# Substitutions in a nanobody against prohead protease

Target, prohead protease: MDKKKYLLKVLNSKEIIDMLPDKRVYFLHAVNPDKKLYLEYEIVNEYGVEYSEGNEDYTTYIVQLDIFSTGDYTELENTVKRIMIHNGFNRDMAADLYEKETGLYHCAMRFNISLPMD

Starting nanobody (numbered sequentially, not by an antibody scheme): EVQLVESGGRLVRTGGSLRLSCAASGSTSSIFEMGWFRQAPGKEREVVALIRVFSGATWHADFVKGRFTISRDNAKNTVYLQMNSLKPEDTAVYYCAAKSWGRDGEYWGQGTQVTVSS

All structures and binding outcomes here are computed predictions, with no experimental measurement behind them.

## W101N

After W101N, is the nanobody predicted to bind the target more or less avidly?

Result: More avidly, the prediction suggests, and this mutant becomes the working design. In the binder's CDR3 loop, Trp101 lies against target Gln64, Met93, Ala94, Ala108, Met109 and Arg110. Asparagine keeps the Met93 contact, hydrogen-bonds to Gln64 and takes over a backbone hydrogen bond to Ala94 from binder Gly102.

In CDR1, Ser29, Ser30 and Phe32 gain contacts with target Arg110, Met93 and Gln64, respectively, while binder Lys99 lets go of target Leu97 and His106. Tryptophan may be too bulky to let the neighbouring loop settle.

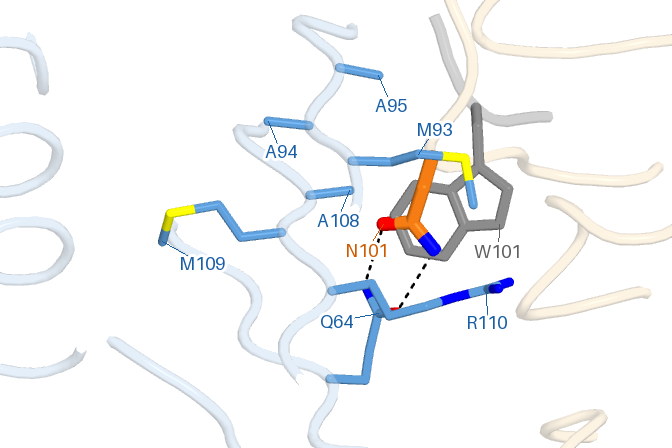
W101N, with the old side chain in gray, the new one in orange and target residues, including Gln64, Met93 and Ala94, in blue. Throughout, dashed lines are the polar contacts of just the one model drawn; some don't hold up in repeat predictions, and the text doesn't count them.

## R52V + K99Q

In what direction, if any, would R52V + K99Q move predicted binding?

Result: Sharply downward in the model, so the working design stands. Arg52 in CDR2 forms salt bridges with target Glu42 and Asp66, and Lys99 in CDR3 forms one with target Glu99. The mutant has no reliable bound structure. Removing positive charges from an acidic contact surface is a likely cause, though neither substitution can be singled out.

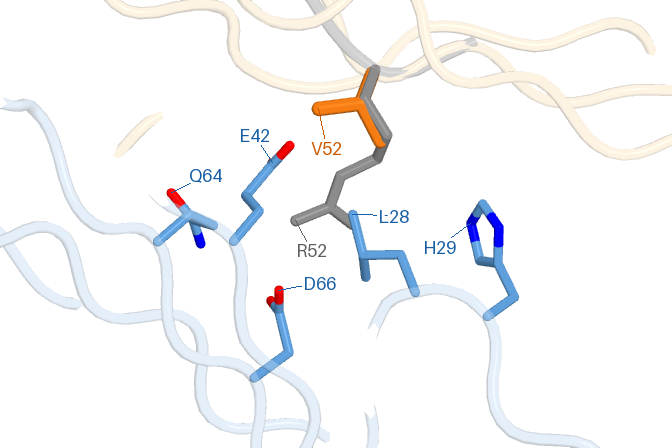
R52V laid onto the earlier design's pose, near target Leu28, Glu42 and Asp66.

## S30L + N101L + D104S

What is the predicted verdict on S30L + N101L + D104S: tighter, looser or the same binding?

Result: Tighter, as computed, and all three substitutions enter the working design. Binder Leu101 gives up asparagine's hydrogen bonds and nestles against target Met93, Ala94, Ala108 and Arg110. Leu30 in CDR1 touches target Met93, as serine does, while CDR3 position 104 has no lasting contact either way.

Binder Gly102 regains its backbone bond to target Ala94, and framework Arg45 and Trp108 meet target Glu101, although the contacts of binder Ser29 with target Arg110 and binder Phe54 with target Ile62 disappear. Leucines plausibly suit the nonpolar patch around Met93, but the credit belongs to the set.

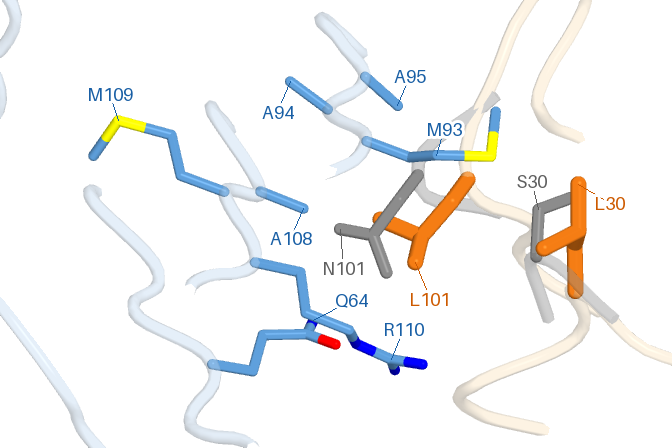
N101L and S30L beside target residues including Met93, Ala94, Ala108 and Arg110.

## E106K

Is predicted binding lost with E106K?

Result: No, it is expected to stay about the same, and the substitution is not kept. Glu106 in CDR3 only grazes target Leu97 and Tyr98. Lysine forms a salt bridge with target Glu101, while binder Lys99 loses its packing against target Glu99. The two changes may cancel, or the new ion pair may be worth little in competition with water.

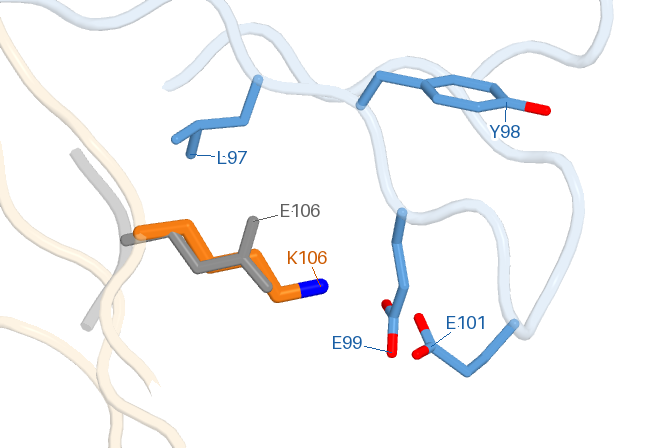
E106K with target Leu97, Tyr98, Glu99 and Glu101.

## A57R + G102N

With A57R + G102N, does the modelled nanobody bind more or less avidly?

Result: Less avidly, by prediction, so the working design is unchanged. Ala57 in CDR2 scarcely reaches the target, whereas arginine rests on target Phe27 and Leu28 and hydrogen-bonds to the Leu28 backbone. In CDR3, however, Asn102 loses glycine's backbone bond to target Ala94. Glycine may allow a loop shape that asparagine disfavors, but either substitution could be responsible. Added contacts alone do not ensure a gain.

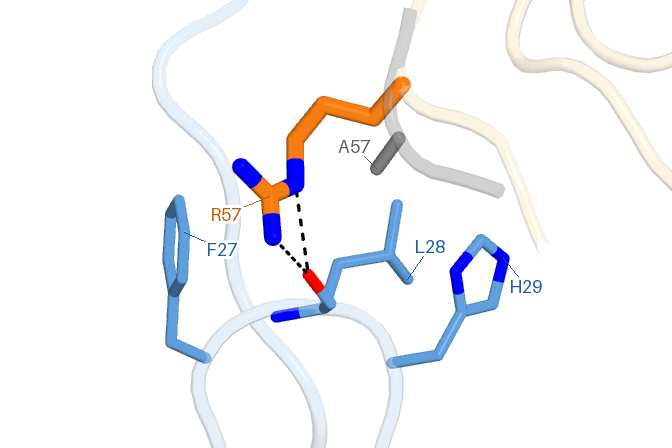
A57R with target Phe27, Leu28 and His29.

## L30V + F54N

Which way, if any, would L30V + F54N shift computed binding?

Result: Steeply downward in the prediction, and the mutant is set aside. Binder Leu30 leans on target Met93, and Phe54 in CDR2 covers target Val44. No dependable complex emerges to show new contacts. Shortening one side chain and making the other polar probably weakens two separate hydrophobic contacts.

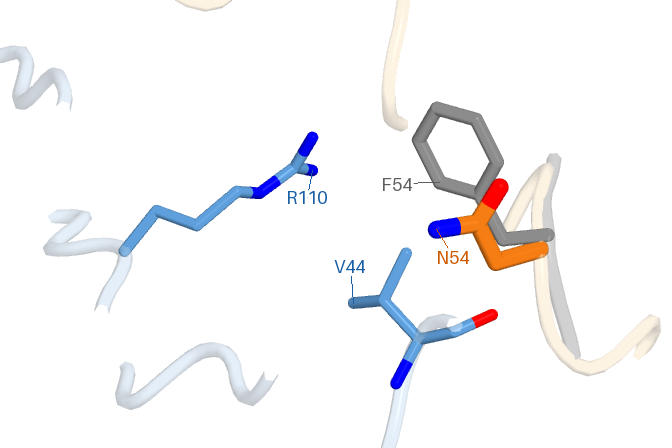
F54N laid onto the earlier design's pose, near target Val44 and Arg110.

## R52Y

How is R52Y expected to fare: tighter, looser or the same binding?

Result: Far looser, as modelled, so the working design keeps Arg52. This arginine lies along target Leu28 and His29 and pairs with target Glu42 and Asp66. With tyrosine, the nanobody cannot be placed with confidence. Because the substitution stands alone, it shows that this position matters, presumably because a neutral ring cannot replace a positive group between carboxylates.

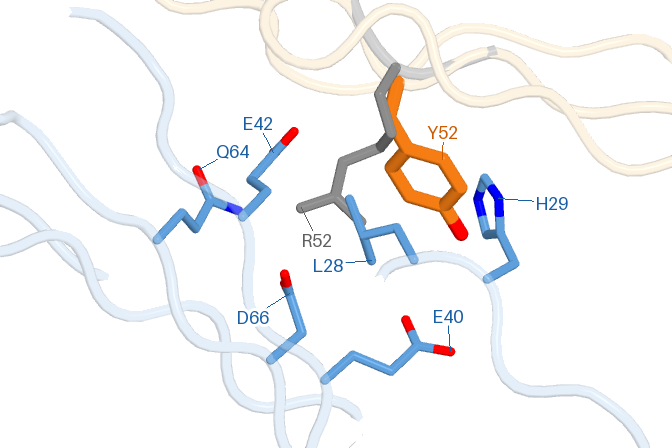
R52Y laid onto the earlier design's pose, near target Leu28, His29, Glu42 and Asp66.

## W59L + K99Y + L101W

Is modelled binding lost with W59L + K99Y + L101W?

Result: Yes, it is predicted to decline greatly, and nothing is carried forward. In the working design, Trp59 of CDR2 sits against target His29, Lys99 pairs with target Glu99, and Leu101 occupies the target's Met93 patch. The mutant's placement is uncertain. Losing an aromatic contact, losing a charge and restoring the bulky tryptophan could each contribute.

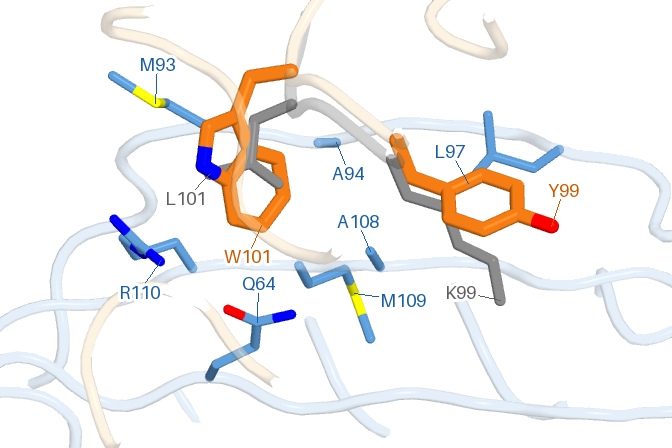
L101W and K99Y with target residues including Met93, Leu97 and Ala108.

## F32Y + E106R

After F32Y + E106R, is binding expected to be more or less avid?

Result: Much less avid, the calculation suggests, and both are dropped. Binder Phe32 fits against target Gln64, His106 and Ala108, while binder Glu106 is peripheral. No trustworthy pose shows what replaces these contacts. Since lysine is tolerated at 106, suspicion falls on tyrosine's hydroxyl, which may lack room or a partner, although arginine is not cleared.

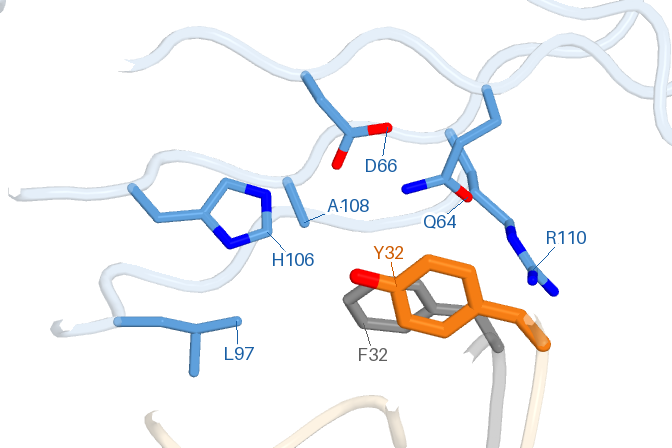
F32Y with target residues including Gln64, Asp66, His106 and Ala108.

## R52N + S100L

In what direction, if any, would R52N + S100L take predicted binding?

Result: Far downward, as computed, leaving the working design as it is. Binder Arg52 bridges target Glu42 and Asp66, whereas Ser100 in CDR3 merely brushes target Ala95. The mutant finds no convincing binding position. Asparagine lacks arginine's reach and charge, which may be explanation enough; leucine's own effect is unknown.

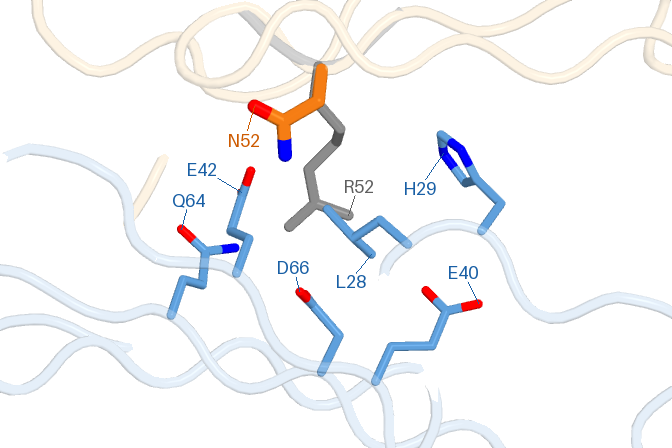
R52N laid onto the earlier design's pose, near target Glu40, Glu42 and Asp66.

## K99A + L101F + G105E

What is the computed verdict on K99A + L101F + G105E: tighter, looser or unchanged?

Result: Much looser in the prediction, and the set is not adopted. Binder Lys99 pairs with target Glu99, binder Leu101 covers the target's Met93 patch, and binder Gly105 just reaches target Leu97. No reliable structure separates these CDR3 changes. Removing a positive charge and adding a negative one near an acidic surface could both hurt, so the mutant says little about phenylalanine itself.

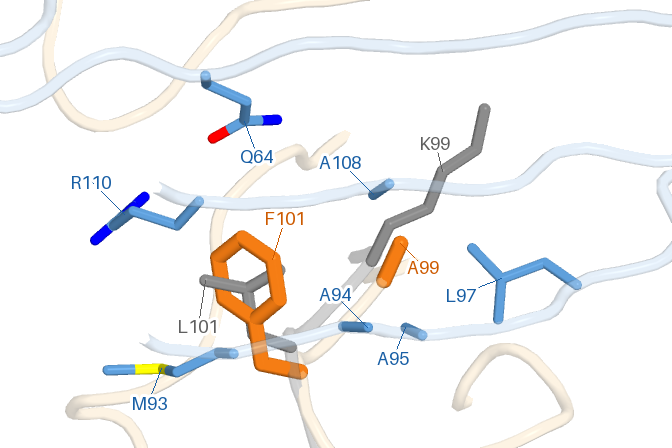
L101F and K99A with target residues including Met93, Ala94, Leu97 and Ala108.

## R52N + W59T

Is computed binding lost with R52N + W59T?

Result: Yes, the predicted decline is large, and the working design stays. Binder Arg52 and Trp59 both touch target His29, and the arginine also holds target Glu42 and Asp66. Their replacements yield no well-defined complex. Two short, neutral side chains probably supply neither the packing nor the charge pairing.

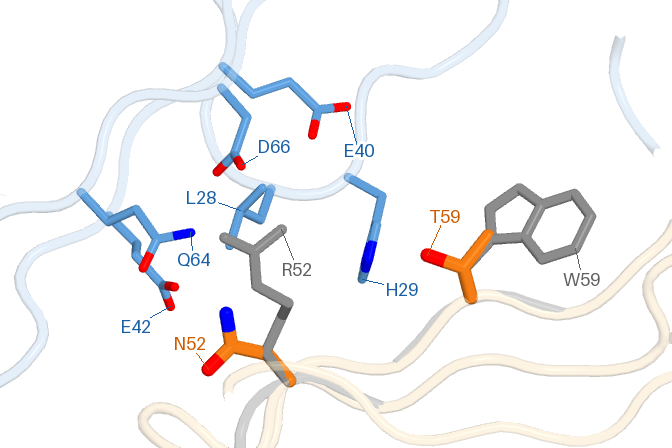
R52N and W59T laid onto the earlier design's pose, near target His29, Glu42 and Asp66.

## R52K + T58A + K99L

Does R52K + T58A + K99L make the modelled nanobody bind more or less avidly?

Result: Far less avidly, by prediction, so this mutant is left behind. Binder Lys52 keeps arginine's contacts with target Leu28 and His29 but pairs with target Glu40 instead of Glu42 and Asp66. Binder Leu99 rests on target Leu97, giving up the salt bridge to target Glu99.

In CDR2, position 58 hardly touches target His29 before or after, and Ser55 gains a backbone hydrogen bond to target Glu42. The lost salt bridges are the likeliest cause. Keeping a charge does not necessarily keep its partners.

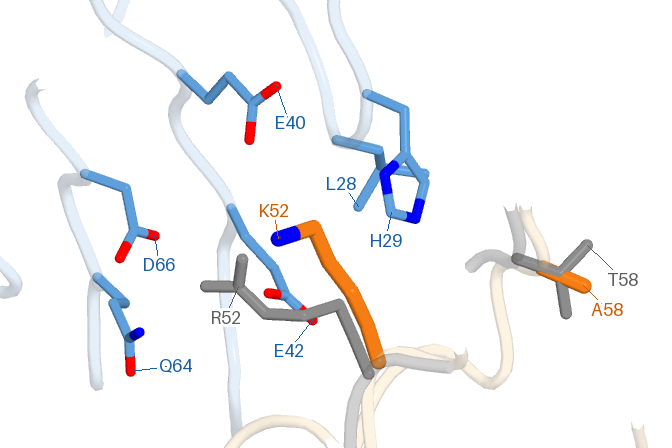
R52K and T58A with target residues including His29, Glu40, Glu42 and Asp66.

## S55N + G102M + E106Q

Which way, if any, would S55N + G102M + E106Q move modelled binding?

Result: Strongly downward, as predicted, and none is retained. Binder Ser55 hydrogen-bonds to target Glu42, binder Gly102 bonds to the backbone of target Ala94, and binder Glu106 makes little contact. The mutant's binding geometry is unresolved. Larger residues at 55 and 102 may crowd places where the chains approach closely.

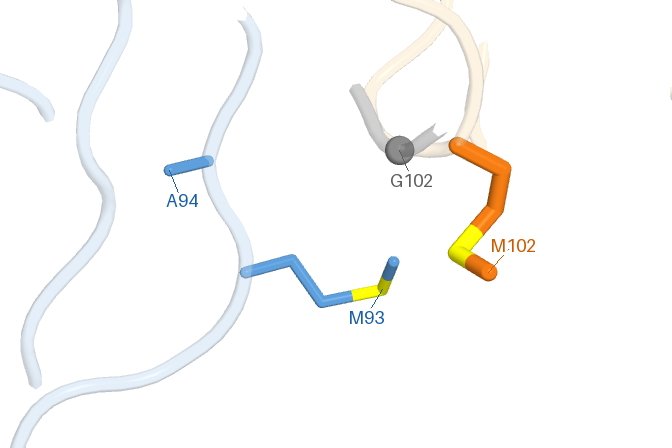
G102M laid onto the earlier design's pose, near target Met93 and Ala94.

## E33S + K99L + L101W

Is the forecast for E33S + K99L + L101W tighter, looser or the same binding?

Result: Far looser in the model, so the working design holds. Glu33 in CDR1 hydrogen-bonds to target His29, binder Lys99 pairs with target Glu99, and binder Leu101 sits on the target's Met93 patch. No credible pose reveals new contacts. As with W59L + K99Y + L101W, losing lysine while adding tryptophan may be costly, and serine could add to the damage.

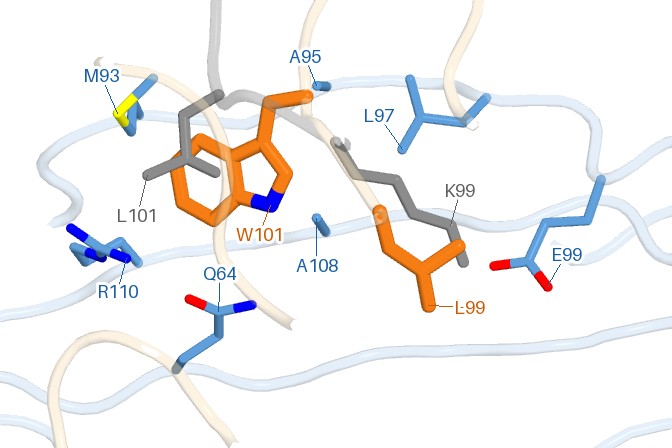
L101W and K99L with target residues including Met93, Leu97, Glu99 and Ala108.

## T58A + L101F

Is predicted binding lost with T58A + L101F?

Result: No, it is computed to improve, and this mutant becomes the working design. Binder Phe101 keeps leucine's contacts with target Met93, Ala94, Ala108 and Arg110 and adds Gln64 and Ala95. Binder Lys99 gains packing and a hydrogen bond with target His106, while binder Gly102 loses its backbone bond to target Ala94.

Binder Ala58, like threonine, only skims target His29. Phenylalanine is therefore the likelier contributor, perhaps filling the patch without tryptophan's bulk, but neither substitution is tested alone.

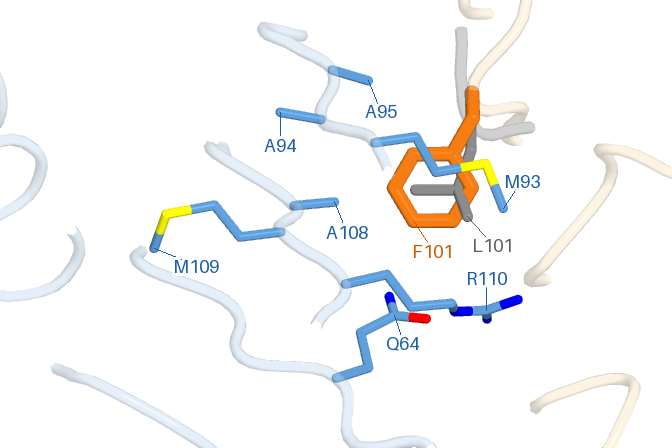
L101F with target residues including Gln64, Met93, Ala95 and Arg110.

## A58T + K99E + F101T

After A58T + K99E + F101T, is the nanobody expected to bind more or less avidly?

Result: Much less avidly, the model suggests, and the working design is kept. Binder position 58, at the rim, simply reverts. Binder Lys99 touches target Leu97 and His106, and binder Phe101 spans the target's Met93 patch; the mutant has no secure pose. Glutamate may be repelled by nearby target Glu99, and threonine probably covers too little surface.

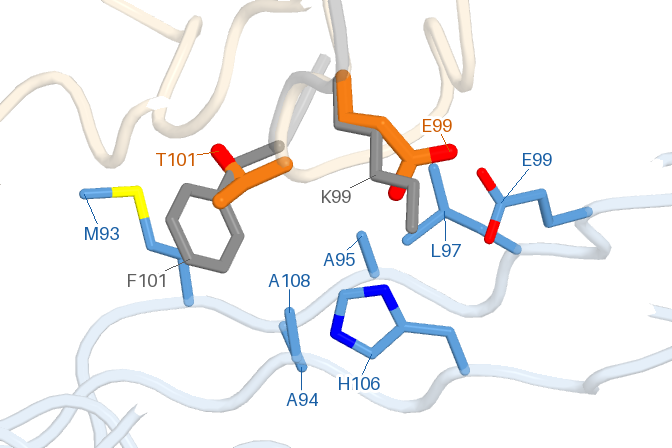
F101T and K99E laid onto the earlier design's pose, near target Met93, Leu97, Glu99 and His106.

## E33S + F101K

In what direction, if any, would E33S + F101K move computed binding?

Result: Sharply downward in the prediction, and neither is adopted. Binder Glu33 now makes only glancing contact with target His29, whereas binder Phe101 is extensively engaged. The mutant cannot be reliably positioned. Lysine would bring a charge onto a largely nonpolar patch beside target Arg110, a plausible penalty, though serine's share is unknown.

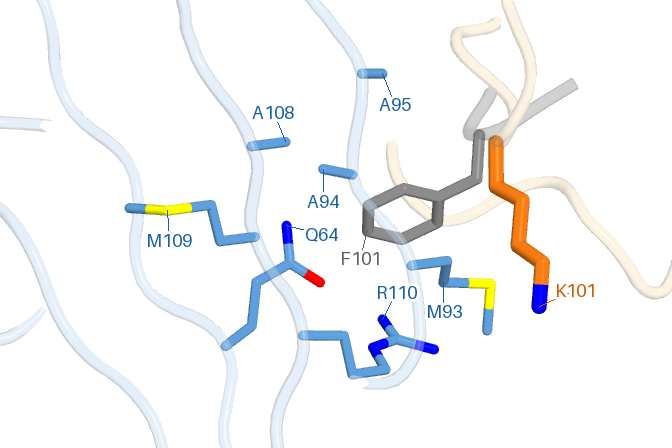
F101K laid onto the earlier design's pose, near target Met93, Ala108 and Arg110.

## The final design: S30L + T58A + W101F + D104S

The best design overall is the working design reached with T58A + L101F. It is predicted to bind far better than the starting nanobody, and its interface is modelled with confidence.

Final sequence: EVQLVESGGRLVRTGGSLRLSCAASGSTSLIFEMGWFRQAPGKEREVVALIRVFSGAAWHADFVKGRFTISRDNAKNTVYLQMNSLKPEDTAVYYCAAKSFGRSGEYWGQGTQVTVSS

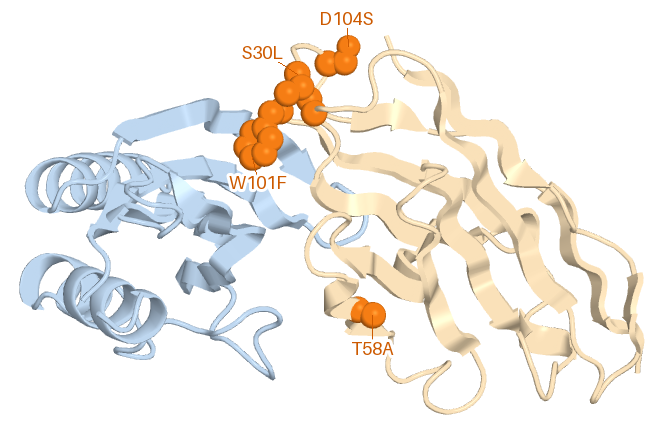
The whole final complex, with the target in pale blue, the binder in pale orange and side chains that differ from the start as orange spheres.

## What does this target want from a binder?

The predictions favor arginine at binder position 52, paired with target Glu42 and Asp66. Every mutant that replaces it fares far worse, even one carrying lysine. They also favor lysine at binder position 99, near target Leu97, Glu99 and His106, although it is only ever replaced alongside other residues.

For the target patch around Met93, Ala94 and Ala108, they favor a hydrophobic side chain smaller than tryptophan at binder position 101, with phenylalanine in the best design and leucine beside it at position 30. The favored interface also keeps binder Phe32 against target His106, binder Phe54 on target Val44, binder Ser55 bonded to target Glu42 and binder Trp59 on target His29. Framework Phe37, Arg45 and Trp108 gather around target Glu101.

The predictions argue against removing the key positive charges. Less directly, since the evidence comes from combined substitutions, they discourage making the aromatic contacts more polar, placing a charge at binder position 101 or enlarging binder Gly102. An extra salt bridge from binder position 106 brings no predicted gain.